# Reading a nanobody interface with CutA, swap by swap

The target is the divalent-cation tolerance protein CutA from Verrucomicrobiae.

Target sequence: MEEASDYSIVWVTAPDLKVAHDLVKEVLALHLAACAKIIPGIESHYWWQSQLESASECQIVFKTRKALMAALGEVIQAHHPYEVPECVSVAMQAGLPSYLQWIDQETDQSPTNA

Starting nanobody, numbered sequentially along its chain: EVQVVESGGGLVQPGGSLRLSCAASGFSFSRLPVYIAWYRQAPGNQHERVAIILPGGTTSYRDSVKGRFTISRDNAKNTGYLQMNSLKSEDTAVYYCATLWFDLSGGATLNEYWGQGTQVTVSS

A model of the two together, with the target as the first chain:
């Protein structure tokens, strides 16, 4: 395993699969992340306006380069239906060299031919 | 007709500077949420993304150019820019401007328009 401090895992919560799919489609089409996992059926418990609330939601997990986190965040902010969407990152500690190289390749994707 | 045209390339000595321009017509940076990216390709290599600027102004850079290159945009002039300082021989490539936006009507289509490229040569 190699040190992976230049890579990041980004967690985004979406209210349903349709929103999750749309966000993933845009982020991946712009090559701002190498991949995304959508985990449906999560149960969220949180404080809102001094009340403990709960909801059934989806968790999106992106893998990308650290240098792209700000750009990914702008996409989420612009298109997410929540006023305060969960969009947080965790630095990667280590990864297989071939996996890290794959992340580099997919976030540095060549243009389509004209 | 949609067009994207790069300009500002040329021959420059190591350590020199160039400013590339990306002029767009047929669509508006002010009316569409346009992403602007610069790519480059050296002979025998794949294209690599050098920089991107989002509609809200967020930028990201390839590590090898960070601190030397600055991407910017002027939506009123429908033009993107890449300021390249402290140029090195390894920066020699054809530079392409890409403009992208999502059309969310009718199924979220990516619109993607590229220029023909402008040559940058860094040589003593």
């Amino acid at each position: 395993m190699e040190e992976a401090s230049d890579y990041s895992i980004v967690w985004v919560t979406a209210p349903d699969l349709k929103v999750a799919h749309d966000l993933v489609k845009e982020v991946l089409a712009l090559h701002l992340a190498a991949c995304a996992k959508i985990i449906p059926g999560i149960e969220s418990h949180y404080w809102w306006q001094s009340q403990l609330e709960s909801a059934s939601e989806c968790q999106i997990v992106f893998k990308t380069r650290k240098a792209l986190m700000a750009a990914l965040g702008e996409v989420i902010q612009a298109h997410h239906p929540y006023e305060v969407p969960e969009c947080v990152s965790v630095a990667m500690q280590a990864g297989l060299p071939s996996y890290l190289q794959w992340i580099d390749q997919e976030t540095d994707q060549s243009p389509t031919n004209a | 007709e949609v067009q994207v045209v790069e300009s500002g390339g040329g021959l420059v000595q190591p350590g020199g500077s160039l400013r590339l321009s990306c002029a767009a017509s047929g669509f508006s940076f002010s009316r569409l949420p346009v992403y602007i990216a610069w790519y480059r390709q050296a002979p025998g290599n794949q294209h690599e993304r050098v920089a991107i600027i989002l509609p809200g102004g967020t930028t990201s850079y390839r590590d090898s150019v960070k601190g030397r290159f600055t991407i910017s945009r002027d939506n009123a002039k429908n033009t993107g820019y890449l300021q390249m300082n402290s140029l090195k021989s390894e920066d020699t490539a054809v530079y392409y401007c890409a403009t992208l936006w999502f059309d969310l009507s009718g199924g979220a289509t990516l619109n993607e328009y590229w220029g023909q490229g402008t040559q940058v040569t860094v040589s003593s």

Every structure and binding outcome here comes from prediction, and none has been measured.

## CDR2 and CDR3 against the target's helices

Problem: The binder's T58, in CDR2, lies against target residues A70, A71 and E74. What does T58W do?

Solution: T58W is computed to be strongly unfavorable. Threonine hydrogen-bonds to the target's E74 through both its backbone and its hydroxyl, whereas the tryptophan variant cannot be placed reliably. The large ring probably lacks room against this helix.

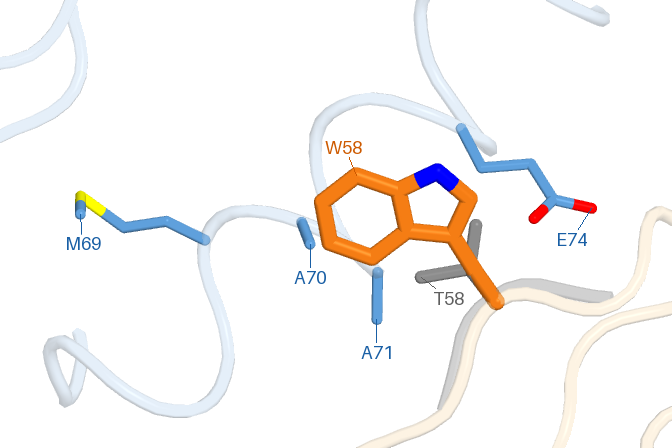
T58W laid onto the earlier design's pose near target M69, A70, A71 and E74, with the old side chain gray, the new one orange and target residues blue. Each close-up shows one of several predicted models, with close polar atoms joined by dashes; a bond that most other predictions lack is treated as absent in the text.

Problem: In CDR3, the binder's F102 rests on target E26, A29 and L30. How does F102N fare?

Solution: The prediction for F102N is unfavorable. No dependable binding geometry emerges, so its contacts are unknown. A small polar amide is presumably a poor cover for the nonpolar patch beneath the ring.

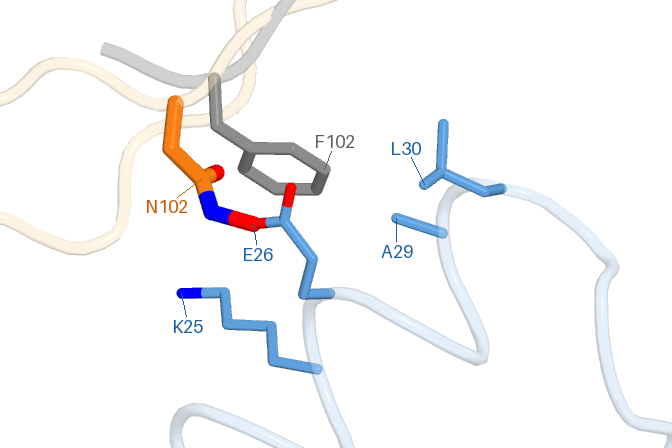
F102N beside target K25, E26, A29 and L30.

Problem: The binder's L54, in CDR2, touches target A71 and E74. What follows from L54S?

Solution: L54S comes out as highly unfavorable in the calculation, and the complex becomes uncertain. Serine is probably too short and polar to reproduce leucine's packing against the helix.

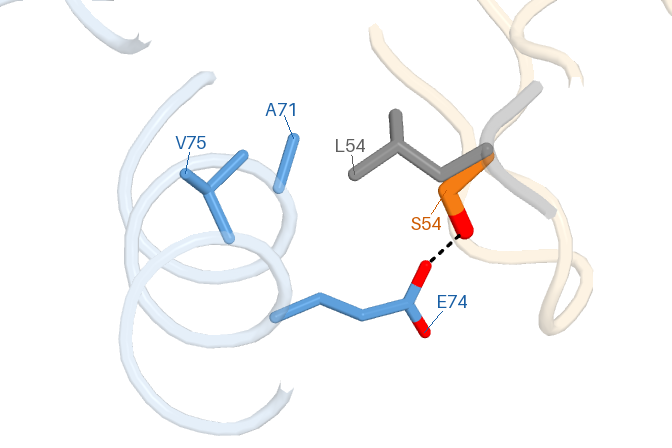
L54S with target A71, E74 and V75.

Problem: Valine resembles threonine in shape, with a methyl in place of the hydroxyl. How does the binder respond to T58V?

Solution: This swap is computed to be unfavorable. Valine cannot make the side-chain hydrogen bond to target E74, and the variant has no trustworthy pose. Since size hardly changes, the result suggests that the hydroxyl itself matters.

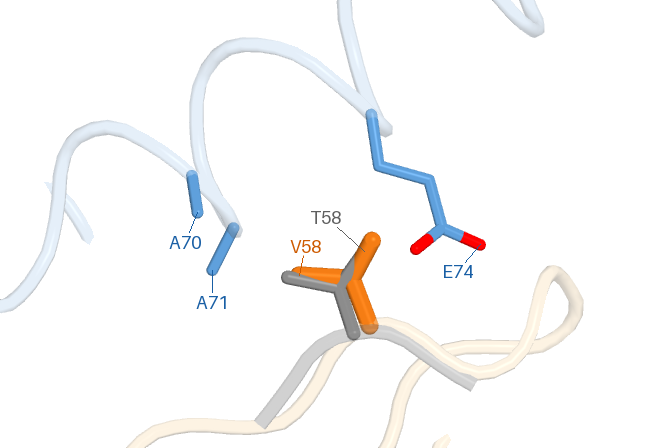
T58V facing target A70, A71 and E74.

Problem: F102M exchanges the binder's aromatic ring for a flexible, nonpolar chain. What is the effect?

Solution: F102M is computed to be about neutral and is not kept. Methionine retains the contact with target E26 but loses A29 and L30, and the binder's G107 loses its backbone hydrogen bond to target K25. Nonpolar bulk may matter more here than the exact contacts.

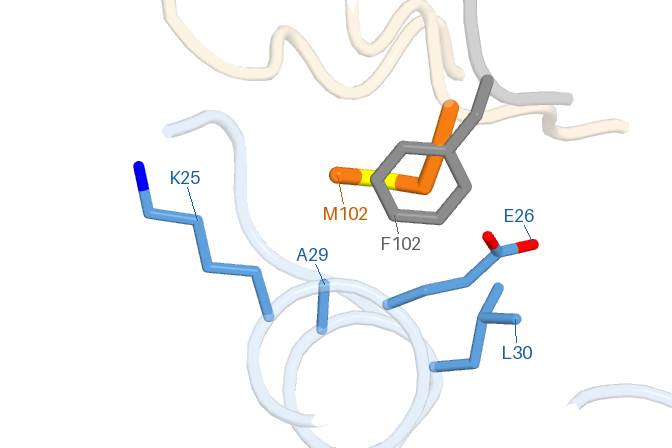
F102M near target K25, E26, A29 and L30.

## CDR1

Problem: L32R puts a positive charge into the binder's CDR1. Does predicted binding change?

Solution: The computed effect of L32R is roughly neutral, so the starting sequence remains the working design. Neither leucine nor arginine keeps a consistent contact with the target, which likely explains the indifference.

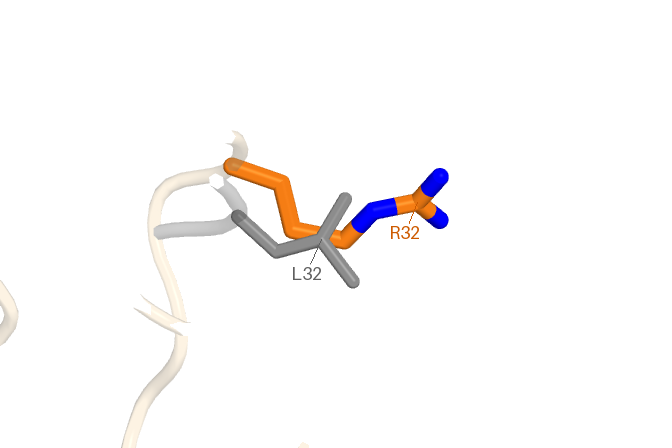
L32R on the binder, with no target residue near enough to draw.

## CDR3 and the helix around target K25

Problem: The binder's A108, in CDR3, leans on target K25. What happens with A108P?

Solution: A108P is computed to be favorable and enters the working design. Proline lies across target D22, K25 and E26. Nearby, binder F102 reaches target H79, and binder L110 settles on target A29 and L30. The hydrogen bonds from binder Y35 to target E26 and from binder G107 to target K25 disappear. Proline's ring may hold the loop in a shape whose broader packing outweighs those losses.

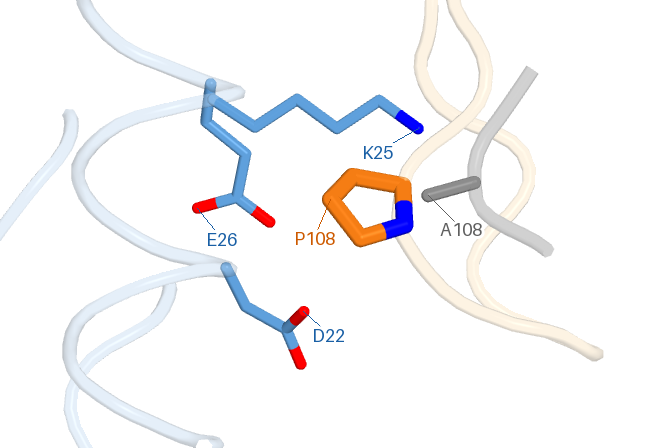
A108P against target D22, K25 and E26.

Problem: Tyrosine offers an aromatic ring and a hydroxyl. How does P108Y compare at the same binder position?

Solution: Relative to proline, P108Y is predicted to be unfavorable. Tyrosine contacts target K25 and E26 and hydrogen-bonds to E26's side chain and backbone. Binder Y35 regains its bond to E26, and binder Y39 gains one to the backbone of target Q109. However, packing on target D22 goes, as do the F102 contact with target H79 and the L110 contact with target A29. Added hydrogen bonds apparently do not repay the lost fit.

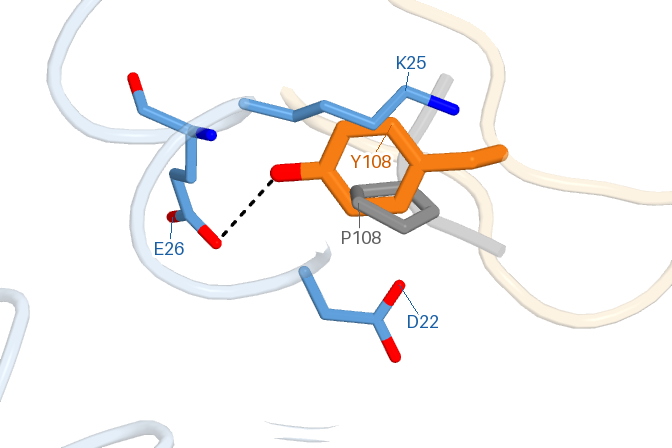
P108Y alongside target D22, K25 and E26.

Problem: F102H gives the binder a smaller, more polar aromatic ring. What results?

Solution: F102H is computed to be very unfavorable. Phenylalanine covers target E26, A29, L30 and H79 in the working design, while histidine leaves the docking uncertain. Together with the asparagine and methionine variants, this suggests that the site needs hydrophobic character more than a ring.

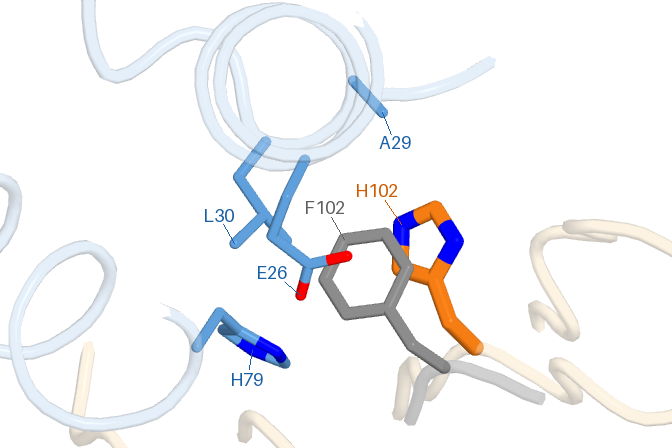
F102H among target E26, A29, L30 and H79.

Problem: P108E places a negative binder side chain near target K18, D22 and K25. How does that balance out?

Solution: On balance, P108E is modelled as unfavorable. Glutamate forms salt bridges with both lysines but sits close to the like-charged D22. Binder Y35 bonds to target E26 again and binder L100 meets target L30, yet the F102 and L110 contacts that arrived with proline vanish. Repulsion and a looser loop could both contribute.

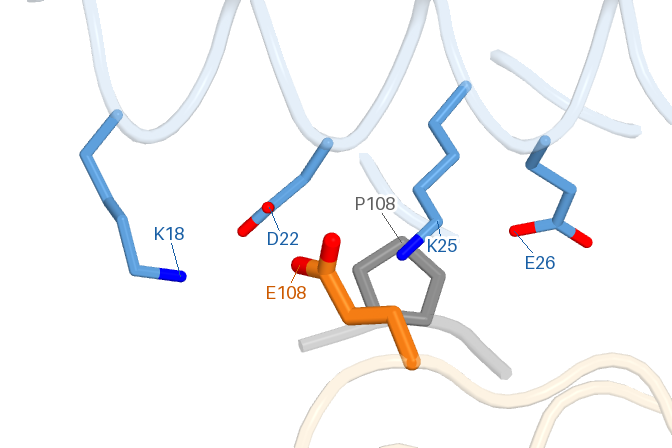
P108E with target K18, D22, K25 and E26.

## CDR2 and the helix around target A71

Problem: The binder's S60 hydrogen-bonds to the backbone of target A67. What does S60A bring?

Solution: S60A is favorable by computation and joins A108P in the working design. Alanine gives up the hydrogen bond and only grazes target A67, L68 and A71, while binder F102 loses touch with target H79. These contacts do not explain the gain, though a methyl may be cheaper to shield from water than a hydroxyl.

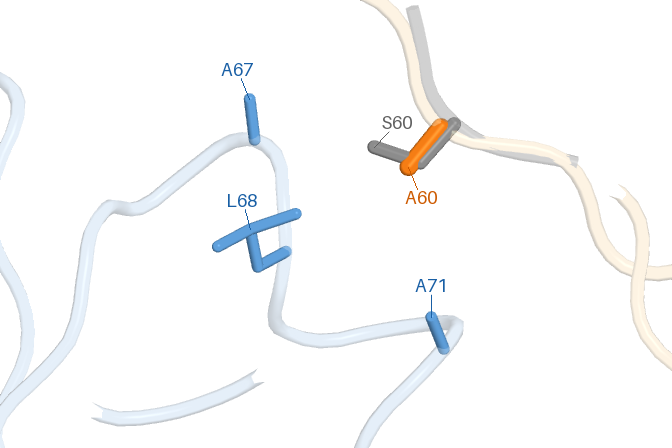
S60A next to target A67, L68 and A71.

Problem: What does alanine do two positions away in the binder, as T58A?

Solution: Here the swap is computed to be strongly unfavorable. Alanine keeps the backbone hydrogen bond and packing with target E74, but loses the side-chain bond and the contacts with A70 and A71. Binder G57 gains a backbone bond to E74, while binder R49 loses one to target D108. Backbone bonding seems unable to stand in for threonine's side chain.

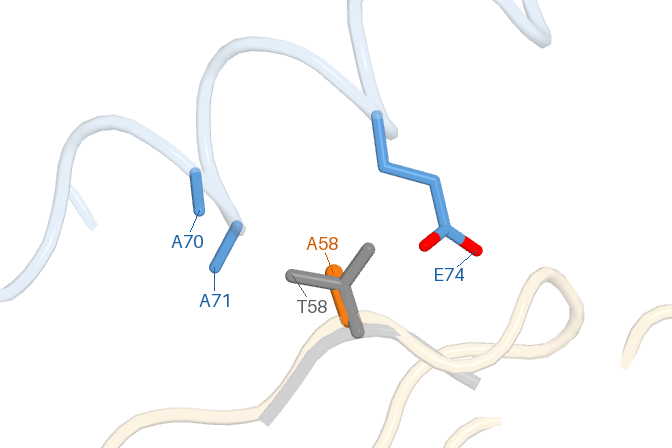
T58A beside target A70, A71 and E74.

## The target's tail and helical face

Problem: The binder's E112, in CDR3, hydrogen-bonds to the side chain and backbone of target T112. What comes of shortening it with E112D?

Solution: E112D is computed to be favorable, and the working design now carries S60A/A108P/E112D. Aspartate keeps the charge but has no lasting contact with the target, so direct contacts do not account for the gain. Possibly the shorter side chain lets the target's C-terminal tail settle more comfortably.

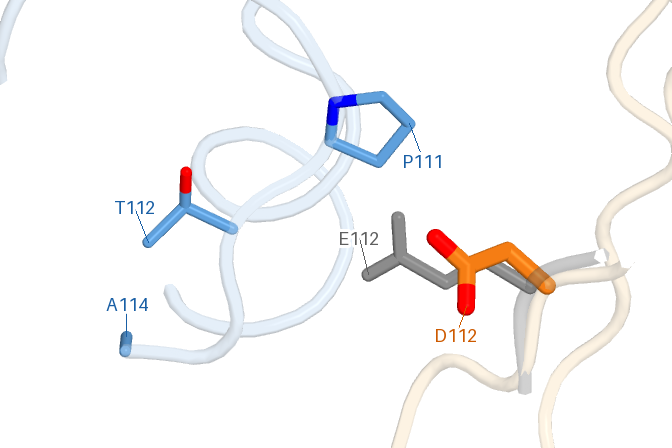
E112D near target P111, T112 and A114.

Problem: L54P introduces proline into the binder's CDR2. How does this loop take it?

Solution: The model finds L54P highly unfavorable. Where leucine lay against target A71 and E74, the variant yields no reliable arrangement. Like serine, proline lacks leucine's reach, and it may also distort the backbone leading to binder G56 and T58.

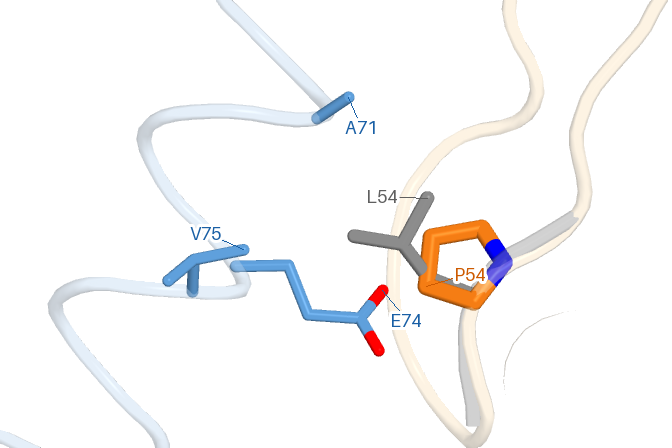
L54P laid onto the earlier design's pose, with target A71, E74 and V75.

Problem: P108N puts a small, uncharged amide into the binder's CDR3. What is the outcome?

Solution: P108N is computed to be markedly unfavorable. Asparagine merely brushes target D22 and K25, and binder L110 leaves target A29 and L30. Binder Y35 recovers its bond to target E26, as with tyrosine and glutamate. All three replacements reduce L110's packing, supporting the idea that proline organizes the loop.

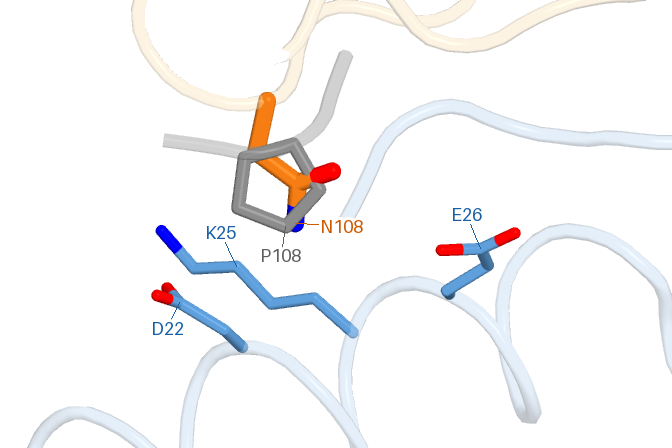
P108N facing target D22, K25 and E26.

Problem: T58Y keeps a hydroxyl at this binder position but mounts it on a ring. How does it fare?

Solution: A strongly unfavorable result is computed for T58Y. As with tryptophan, the complex cannot be modelled with confidence. The hydroxyl probably extends too far to mimic threonine's bond to target E74.

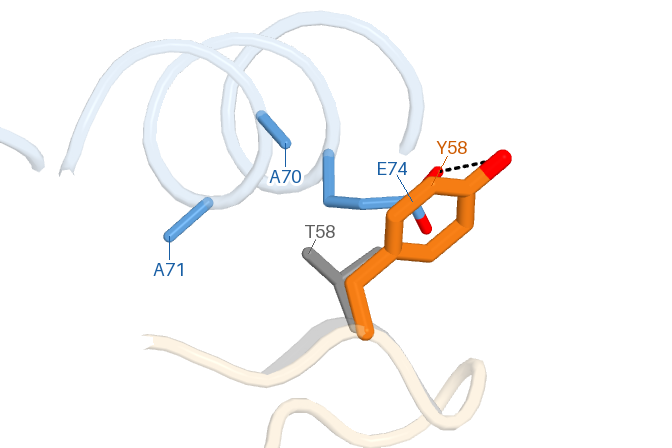
T58Y with target A70, A71 and E74.

Problem: Isoleucine branches as threonine does and adds nonpolar surface. What does T58I do for the binder?

Solution: T58I is predicted to be very unfavorable. It still lies against target A70, A71 and E74, but both hydrogen bonds to E74 are gone. Packing alone appears insufficient here.

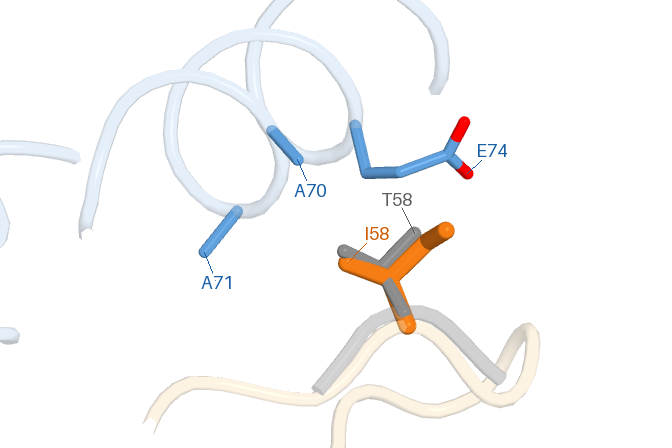
T58I against target A70, A71 and E74.

## The whole interface

The best design of the series carries S60A/A108P/E112D. It is computed to be far more favorable than the start, and its interface is predicted with confidence.

Final sequence: EVQVVESGGGLVQPGGSLRLSCAASGFSFSRLPVYIAWYRQAPGNQHERVAIILPGGTTAYRDSVKGRFTISRDNAKNTGYLQMNSLKSEDTAVYYCATLWFDLSGGPTLNDYWGQGTQVTVSS

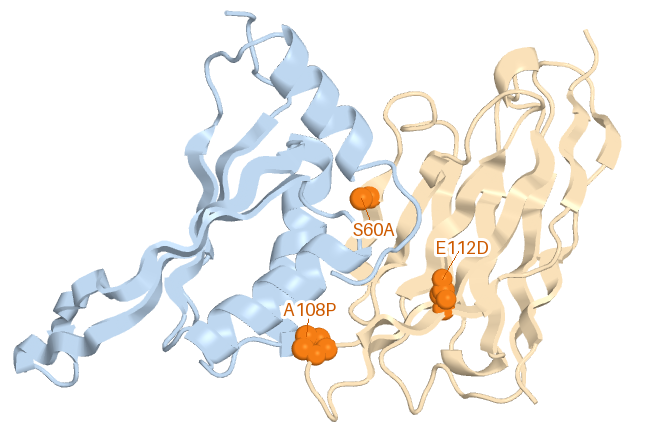
The final complex, with the target pale blue, the binder pale orange and the S60A/A108P/E112D side chains as orange spheres.

Against the target helix bearing A71 and E74, the predictions favor threonine at binder position 58, which both packs and hydrogen-bonds, and leucine's nonpolar reach at 54. Alanine is preferred to serine at 60. In CDR3 they favor a large hydrophobic residue at 102, either phenylalanine or methionine, and proline at 108, accompanied by L110 packing on target A29 and L30. At binder position 112, the shorter acid is preferred.

Other binder residues contribute modelled contacts but were never varied. Y35 rests on target L30 and V75, while Y39 and W114 meet target S110 and P111. R49 hydrogen-bonds to the target backbone at L30, H31 and T107, and R62 forms a salt bridge with target D108.

The predictions argue against enlarging the binder's T58 or removing its hydroxyl, shortening L54, making position 102 polar, or trading P108 for hydrogen bonds or salt bridges.